User: The target is a DUF4242 domain-containing protein from Pseudomonas.

Target sequence: MKRYVIERHIPRAGQMNQAELAVAARHSHQVLKGLGGDIQWLHSYVTDDKLFCIYLAESPELIRRHAQISGFPADRITEVCNVLDAGHAAC

Starting minibinder: SNKSDEELIEEFRELFKEAVKALKKYKKGEESKKKLKRAVGSFYFRAFIASALISEKRKDLKKEIERRKKEFERLQ

Folding the sequences together gives this model.
Amino acid sequence: MKRYVIERHIPRAGQMNQAELAVAARHSHQVLKGLGGDIQWLHSYVTDDKLFCIYLAESPELIRRHAQISGFPADRITEVCNVLDAGHAAC
Amino acid sequence: SNKSDEELIEEFRELFKEAVKALKKYKKGEESKKKLKRAVGSFYFRAFIASALISEKRKDLKKEIERRKKEFERLQ
């Protein structure tokens, strides 16, 4: 599987409360159960007006299908080539 | 903190207005397809959230959400 970042433009996303986040998460989870094991949601970063959702998937087409079924926007889908972190600085 | 039914429906109404506005501009050649899709996507997302969280006693508000979604589809 490959890692993807999905950008979703949601005005005032950073003002969503826990109940709103839970409803969104449960809906996404239900759609993922119907799509099977070739797509997995890892987590999402919620910012002022945008979500950055981190997925594992066999293809970006599966991510587009999840967005189509859920009704959640997928404004940009970007393949992650690598993850750079503090461990890379250790020598 | 919880949002009231009134706050939830007002957030939905705002995004409905923005989606309709984006669609009208797009048809006039004054808006990109990308910005239209963004406005439509956020409208449907907020419609889902509001419909899920608005109290079951407020069937009038839940019906308004469904009516506006159908109205938007007719405009497209």

Every structure and effect discussed here comes from computational prediction, not measurement.

Does Glu14→Val/Gly41→Tyr/Leu53→Lys help or harm the binder?

Advisor: It harms predicted binding greatly, leaving no reliable pose. In the starting design, Glu14 forms a salt bridge with target Arg12, Gly41 lies near target Gly71 and Pro73, and Leu53 rests on target Ala19, Glu20 and Val23. Lost charge pairing, crowding or a poorer hydrophobic fit could each be responsible.

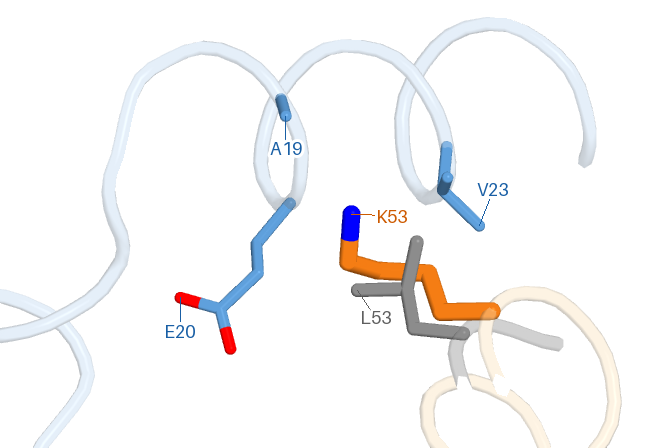
Leu53→Lys beside target Ala19, Glu20 and Val23, with the old side chain gray, the new one orange and target residues blue. In every panel, a dashed line is a polar contact in that particular model; the text follows the consensus of the predictions, so the two can differ.

User: Tag Arg46→Thr as better, worse or a tie.

Advisor: Worse, by a wide predicted margin. Arg46, on the binder's second helix, pairs with target Glu20, whereas the short, neutral threonine makes no lasting contact. A new hydrogen bond from binder Ser42 to the target's His9 backbone does not compensate, suggesting that arginine's reach and charge matter here.

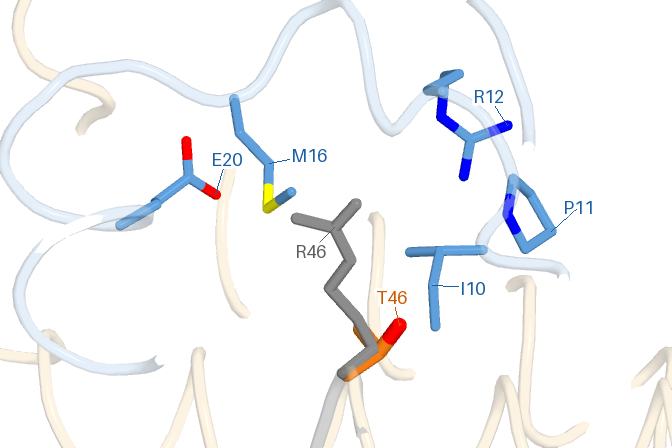
Arg46→Thr with target Ile10, Pro11, Arg12, Met16 and Glu20.

User: Rank Glu11→Asp/Leu15→Ile/Leu53→His against the incumbent, the best design so far.

Advisor: The incumbent is predicted to bind far more strongly, and the variant cannot be placed reliably. Originally, Glu11 sits near the like-charged target Glu20, and Leu15 touches target Pro11. Those substitutions are conservative, so the polar histidine replacing Leu53 is a plausible suspect, though it is not isolated.

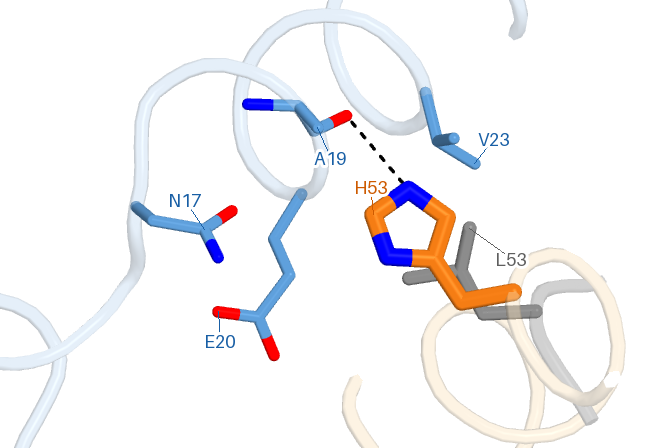
Leu53→His with target Asn17, Ala19, Glu20 and Val23.

User: Is Glu14→Arg/Arg38→Leu/Arg46→Gln bad news for binding?

Advisor: Yes, very bad in the prediction, again without a trustworthy pose. The substitutions remove the charges that paired with target Arg12 and Glu20, and replace Arg38, which leans on target His9. Losing Arg46 was already costly alone and might be enough to explain this.

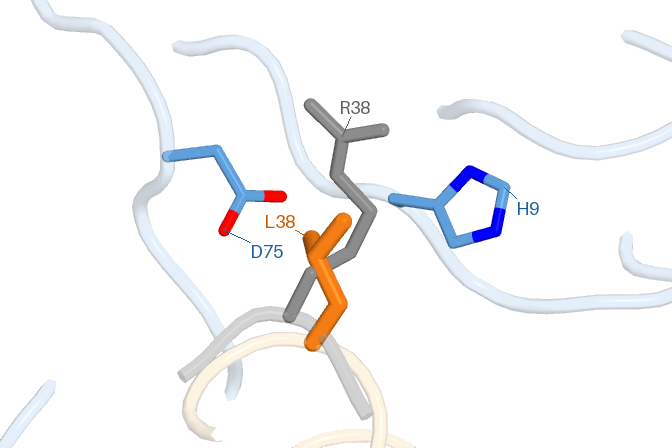
Arg38→Leu with target His9 and Asp75.

User: Does Gly41→Ser help or harm?

Advisor: It harms modelled binding. Glycine only grazes the target loop carrying Gly71 and Pro73. Serine presses against Pro73, while binder Phe45 loses its contact with that proline. The helix may pass too close to this loop to welcome even a small side chain.

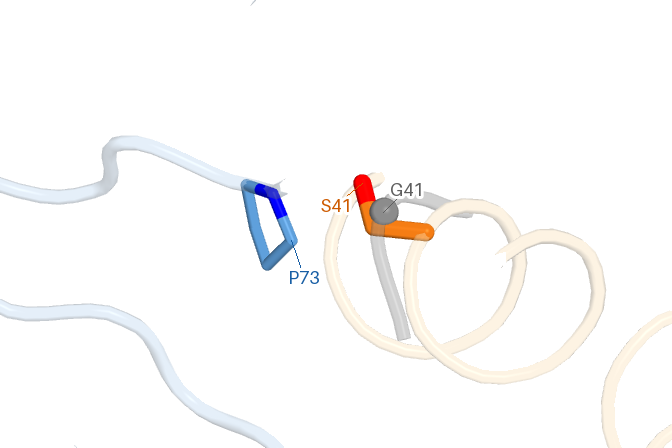
Gly41→Ser with target Pro73.

User: Better, worse or a tie for Leu53→Glu?

Advisor: Much worse, as predicted. Glutamate still reaches target Ala19 and Val23 but loses leucine's contact with Glu20. It puts a negative charge on a nonpolar patch beside an acidic residue, so both repulsion and the cost of shedding water probably count against it.

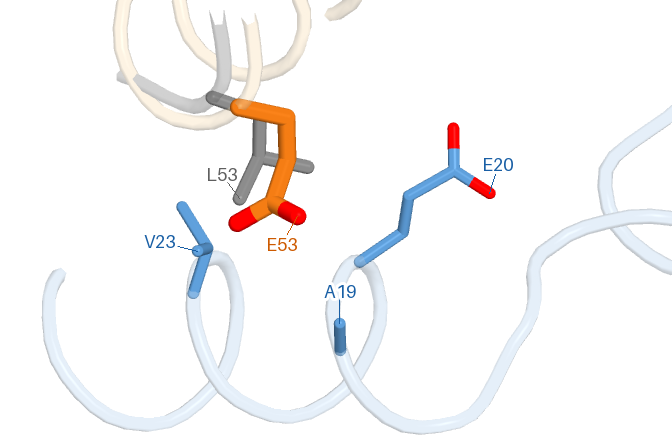
Leu53→Glu with target Ala19, Glu20 and Val23.

User: Which binds more strongly, Leu53→Ile or the incumbent?

Advisor: Neither; their predicted binding looks equivalent. Isoleucine covers the same target Ala19, Glu20 and Val23, and binder Arg46 adds a hydrogen bond to the target's Arg12 backbone. Position 53 seems to need hydrophobic character more than an exact shape. A tie keeps the incumbent, so leucine stays.

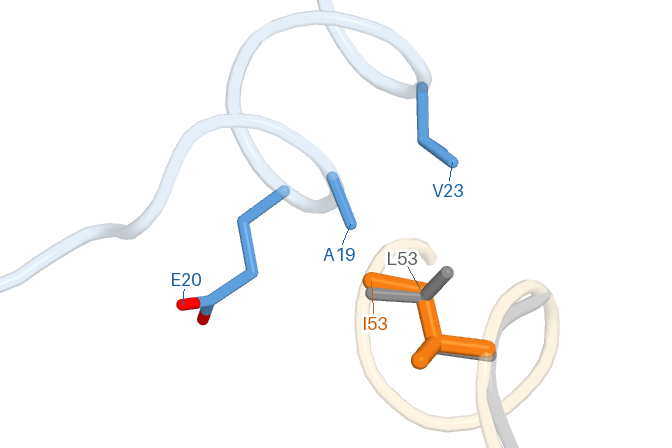
Leu53→Ile with target Ala19, Glu20 and Val23.

User: Is Ser1→Ala/Lys3→Val/Leu15→Trp bad news?

Advisor: Yes, the predicted loss is large. In the binder's opening loop, position 1 loses its backbone hydrogen bond to target Asn17, and position 3 its salt bridge to target Glu20. Trp15 spreads from target Pro11 onto Arg12, and the salt bridges from binder Glu14 and Arg46 vanish. The bulky ring may disturb that charged network, but its share of the damage is unknown.

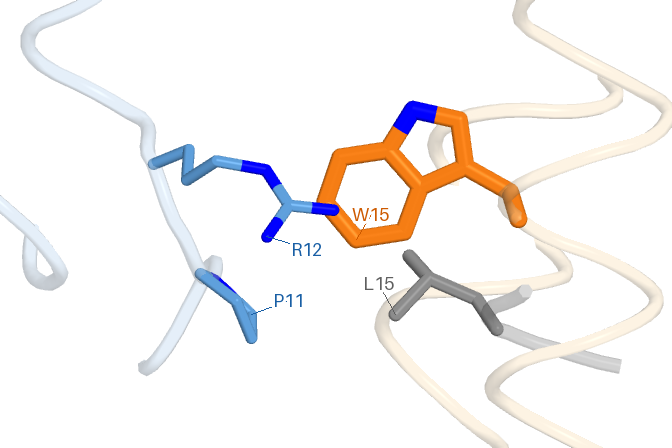
Leu15→Trp with target Pro11 and Arg12.

User: Is Ala52→Ile a help or a harm?

Advisor: A harm to computed binding. Both side chains touch target Val23, but with isoleucine, binder Ile49 loses contact with target Val23 and Ala24. The larger, branched residue perhaps props the helices apart where alanine lets them sit close.

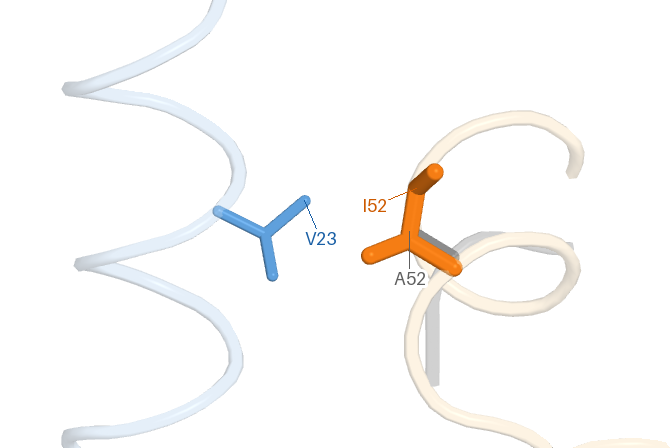
Ala52→Ile with target Val23.

User: How would you tag Phe45→Tyr?

Advisor: Worse, with a steep predicted drop. Phe45, on the second helix, nestles among target Ile10, Met16, Ala24, Phe72 and Pro73, and tyrosine keeps all but Pro73. That small difference hardly explains the outcome. More likely, this hydrophobic pocket offers the added hydroxyl neither room nor a good partner.

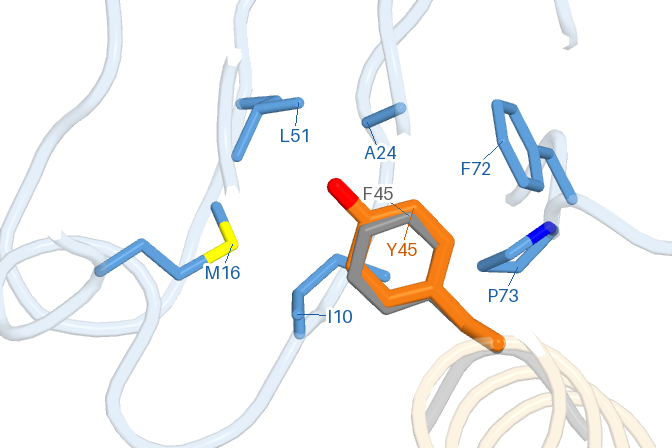
Phe45→Tyr with target Ile10, Met16, Ala24, Leu51, Phe72 and Pro73.

User: Rank Lys3→Ile/Ser42→His/Tyr44→Lys against the incumbent.

Advisor: They look level in the prediction, so none is kept. Ile3 touches target Glu20 without a salt bridge, His42 adds target Ile10 to serine's Pro11 contact, and Lys44 skims target Gly71 as tyrosine did. Binder Glu11 replaces Glu14 as the partner of target Arg12, whose like charge now lies near binder Arg46. Gains and losses may cancel.

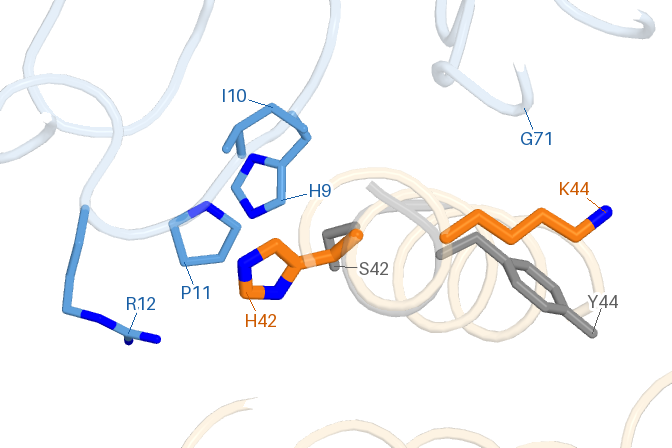
Ser42→His and Tyr44→Lys with target His9, Ile10, Pro11, Arg12 and Gly71.

User: Is Lys3→Gln bad news for the binder?

Advisor: No, it is good news for predicted binding and becomes the incumbent. Glutamine gives up the salt bridge to target Glu20 and only brushes Asn17. Binder Leu8 now meets Glu20, while binder Glu11 leaves that like charge and takes over from Glu14 in pairing with target Arg12. Binder Arg46 also hydrogen-bonds to the Arg12 backbone. The benefit therefore seems indirect, arising as neighbours settle differently.

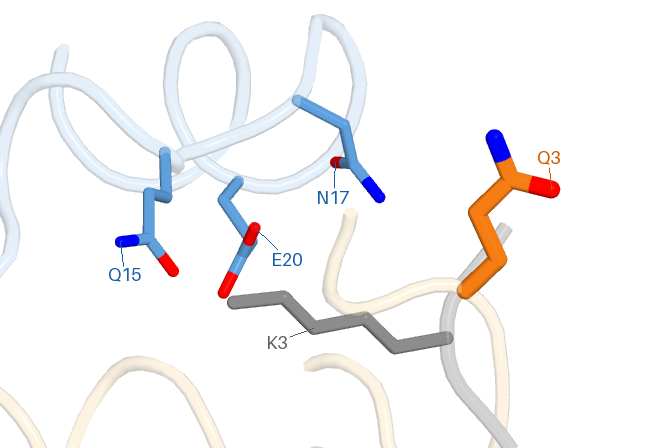
Lys3→Gln with target Gln15, Asn17 and Glu20.

User: Does Asn2→Asp/Phe45→Leu/Phe48→Ile help or harm?

Advisor: It harms predicted binding relative to the Gln3 incumbent. Asp2 loses a faint contact with target Asn17. Leu45 no longer reaches target Met16 or Pro73, and Ile48 keeps target His27 but loses Val23 and Phe72. Binder Arg46 also drops its hydrogen bonds to the target backbone, although binder Arg38 gains a salt bridge to target Asp75. An underfilled pocket at position 45 is one possible cause.

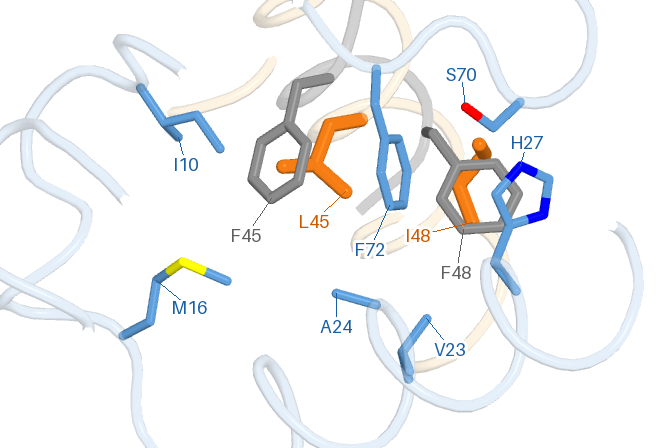
Phe45→Leu and Phe48→Ile with target Ile10, Met16, Val23, Ala24, His27, Ser70 and Phe72.

User: Tag Tyr44→Asn/Phe48→Val/Glu73→Lys: better, worse or a tie?

Advisor: Better in the prediction, and all three carry forward. Asn44 sits more firmly against target Gly71, and Val48 keeps target His27 and Phe72 while releasing Val23. Binder position 73, on the third helix, makes no stable contact before or after. Binder Phe45 trades target Pro73 for Leu51, and binder Arg38 reaches target Asp75.

Smaller side chains may let the helix seat better, but no single substitution can take the credit. Binder Ile49 loses target Val23 and Ala24 here too, so that loss alone is unlikely to explain Ala52→Ile.

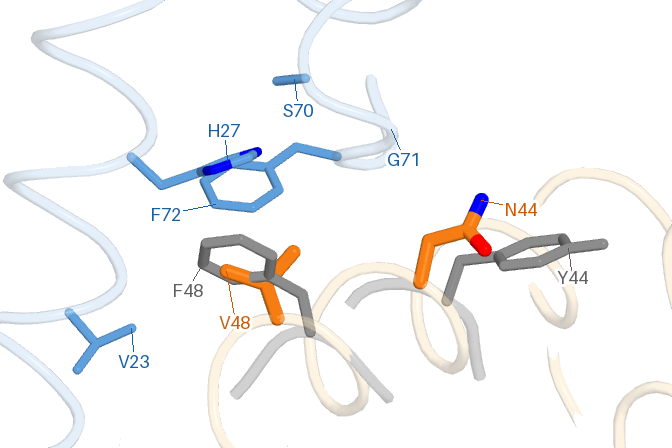
Phe48→Val and Tyr44→Asn with target Val23, His27, Ser70, Gly71 and Phe72.

User: Which is stronger, Asn2→Gln/Gln3→Lys/Tyr26→Phe or the new incumbent?

Advisor: Neither is predicted to be stronger, so the incumbent stays. Position 2 still grazes target Asn17, and position 26 has no steady target contact. Lys3 restores its salt bridge to target Glu20, but binder Leu8 loses Glu20 and binder Glu11 loses target Arg12. The earlier rearrangement reverses at no clear cost, so glutamine's advantage may depend on its surroundings.

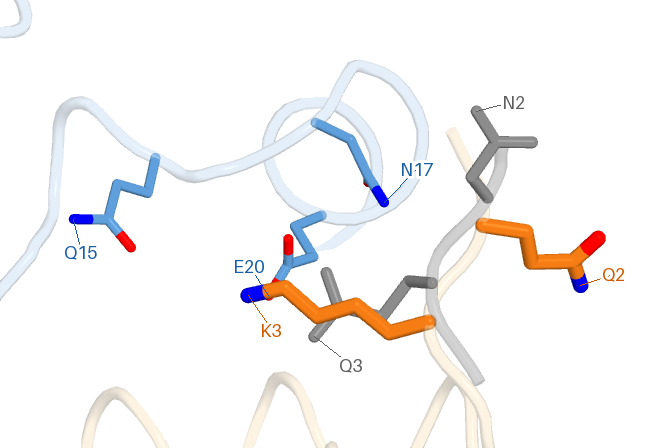
Gln3→Lys and Asn2→Gln with target Gln15, Asn17 and Glu20.

User: Is Asn2→Gln/Gln3→Lys/Arg38→Gln bad news?

Advisor: No, it is neither good nor bad for modelled binding, and is not adopted. The loop substitutions shift the contacts as before. Gln38 lies against target His9 and Asp75 just as arginine does, suggesting that a positive charge is dispensable there.

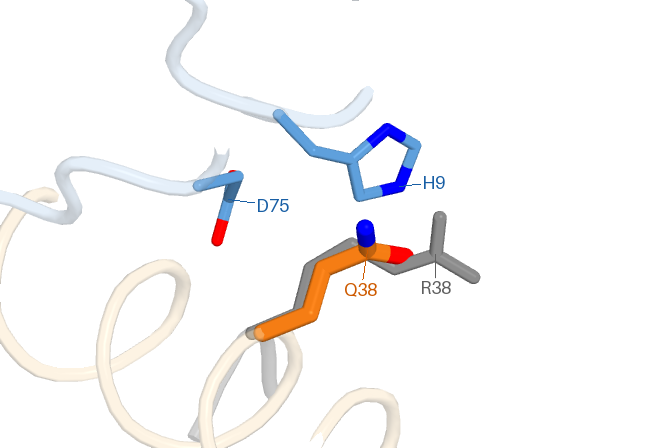
Arg38→Gln with target His9 and Asp75.

User: Does Ser1→Leu/Arg46→Met/Ile49→Thr help or harm?

Advisor: It harms predicted binding severely. Leu1 still hydrogen-bonds to target Asn17, through its backbone. Met46, however, loses arginine's salt bridge to target Glu20, its hydrogen bond to the Arg12 backbone and its contact with Met16. Thr49 only skims target Glu20, where isoleucine sat firmly. The result fits a need for arginine at 46, though the other substitutions may contribute.

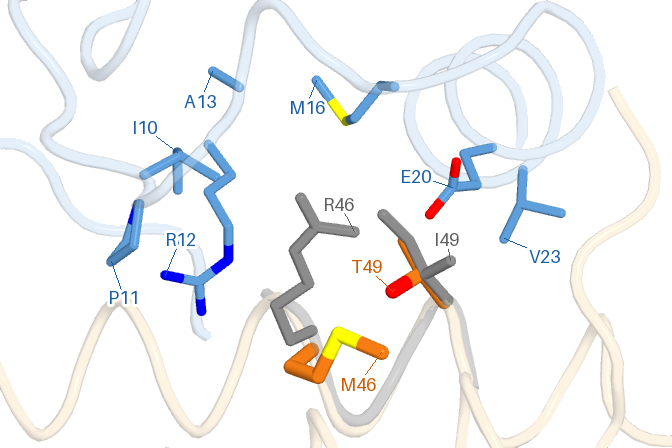
Arg46→Met and Ile49→Thr with target Ile10, Pro11, Arg12, Ala13, Met16, Glu20 and Val23.

User: Which design is best overall?

Advisor: The one carrying Lys3→Gln/Tyr44→Asn/Phe48→Val/Glu73→Lys. It is predicted to bind far better than the start, with a confidently modelled interface.

Final sequence: SNQSDEELIEEFRELFKEAVKALKKYKKGEESKKKLKRAVGSFNFRAVIASALISEKRKDLKKEIERRKKEFKRLQ

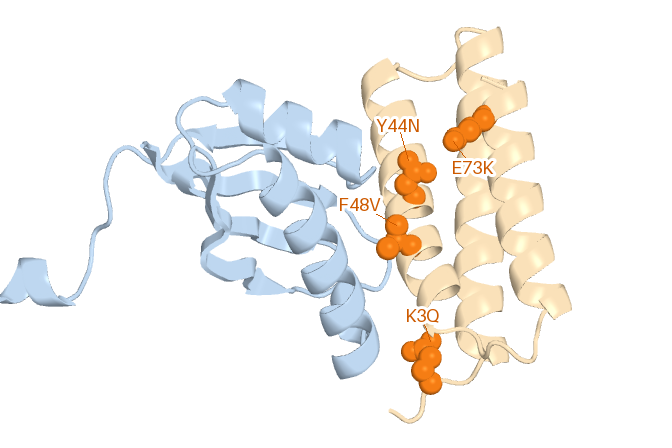
The final complex, with the target pale blue, the binder pale orange and side chains that differ from the start as orange spheres.

User: What does this target want from a binder?

Advisor: The predictions favor an interface carried by the binder's second helix. Phe45 fills the hydrophobic pocket formed by target Ile10, Met16, Ala24, Leu51 and Phe72. Arg46 supplies a long, positive side chain that reaches target Glu20 and the Arg12 backbone. Position 53 suits leucine or isoleucine against target Ala19, Glu20 and Val23, and the small Gly41 and Ala52 fare better than the larger residues tried.

Around that core, the best design sets Ile49 against target Glu20, Leu15 against target Pro11, and Glu11 and Glu14 against target Arg12, though none was varied alone. Compact Asn44 and Val48 are favored as part of a group, glutamine at 3 helps in at least one setting, and position 38 accepts arginine or glutamine.

The predictions argue against a hydroxyl on the ring at 45, replacing Arg46 with a neutral residue, added bulk at 41 or 52, and an acidic side chain at 53, where lysine and histidine are also suspect.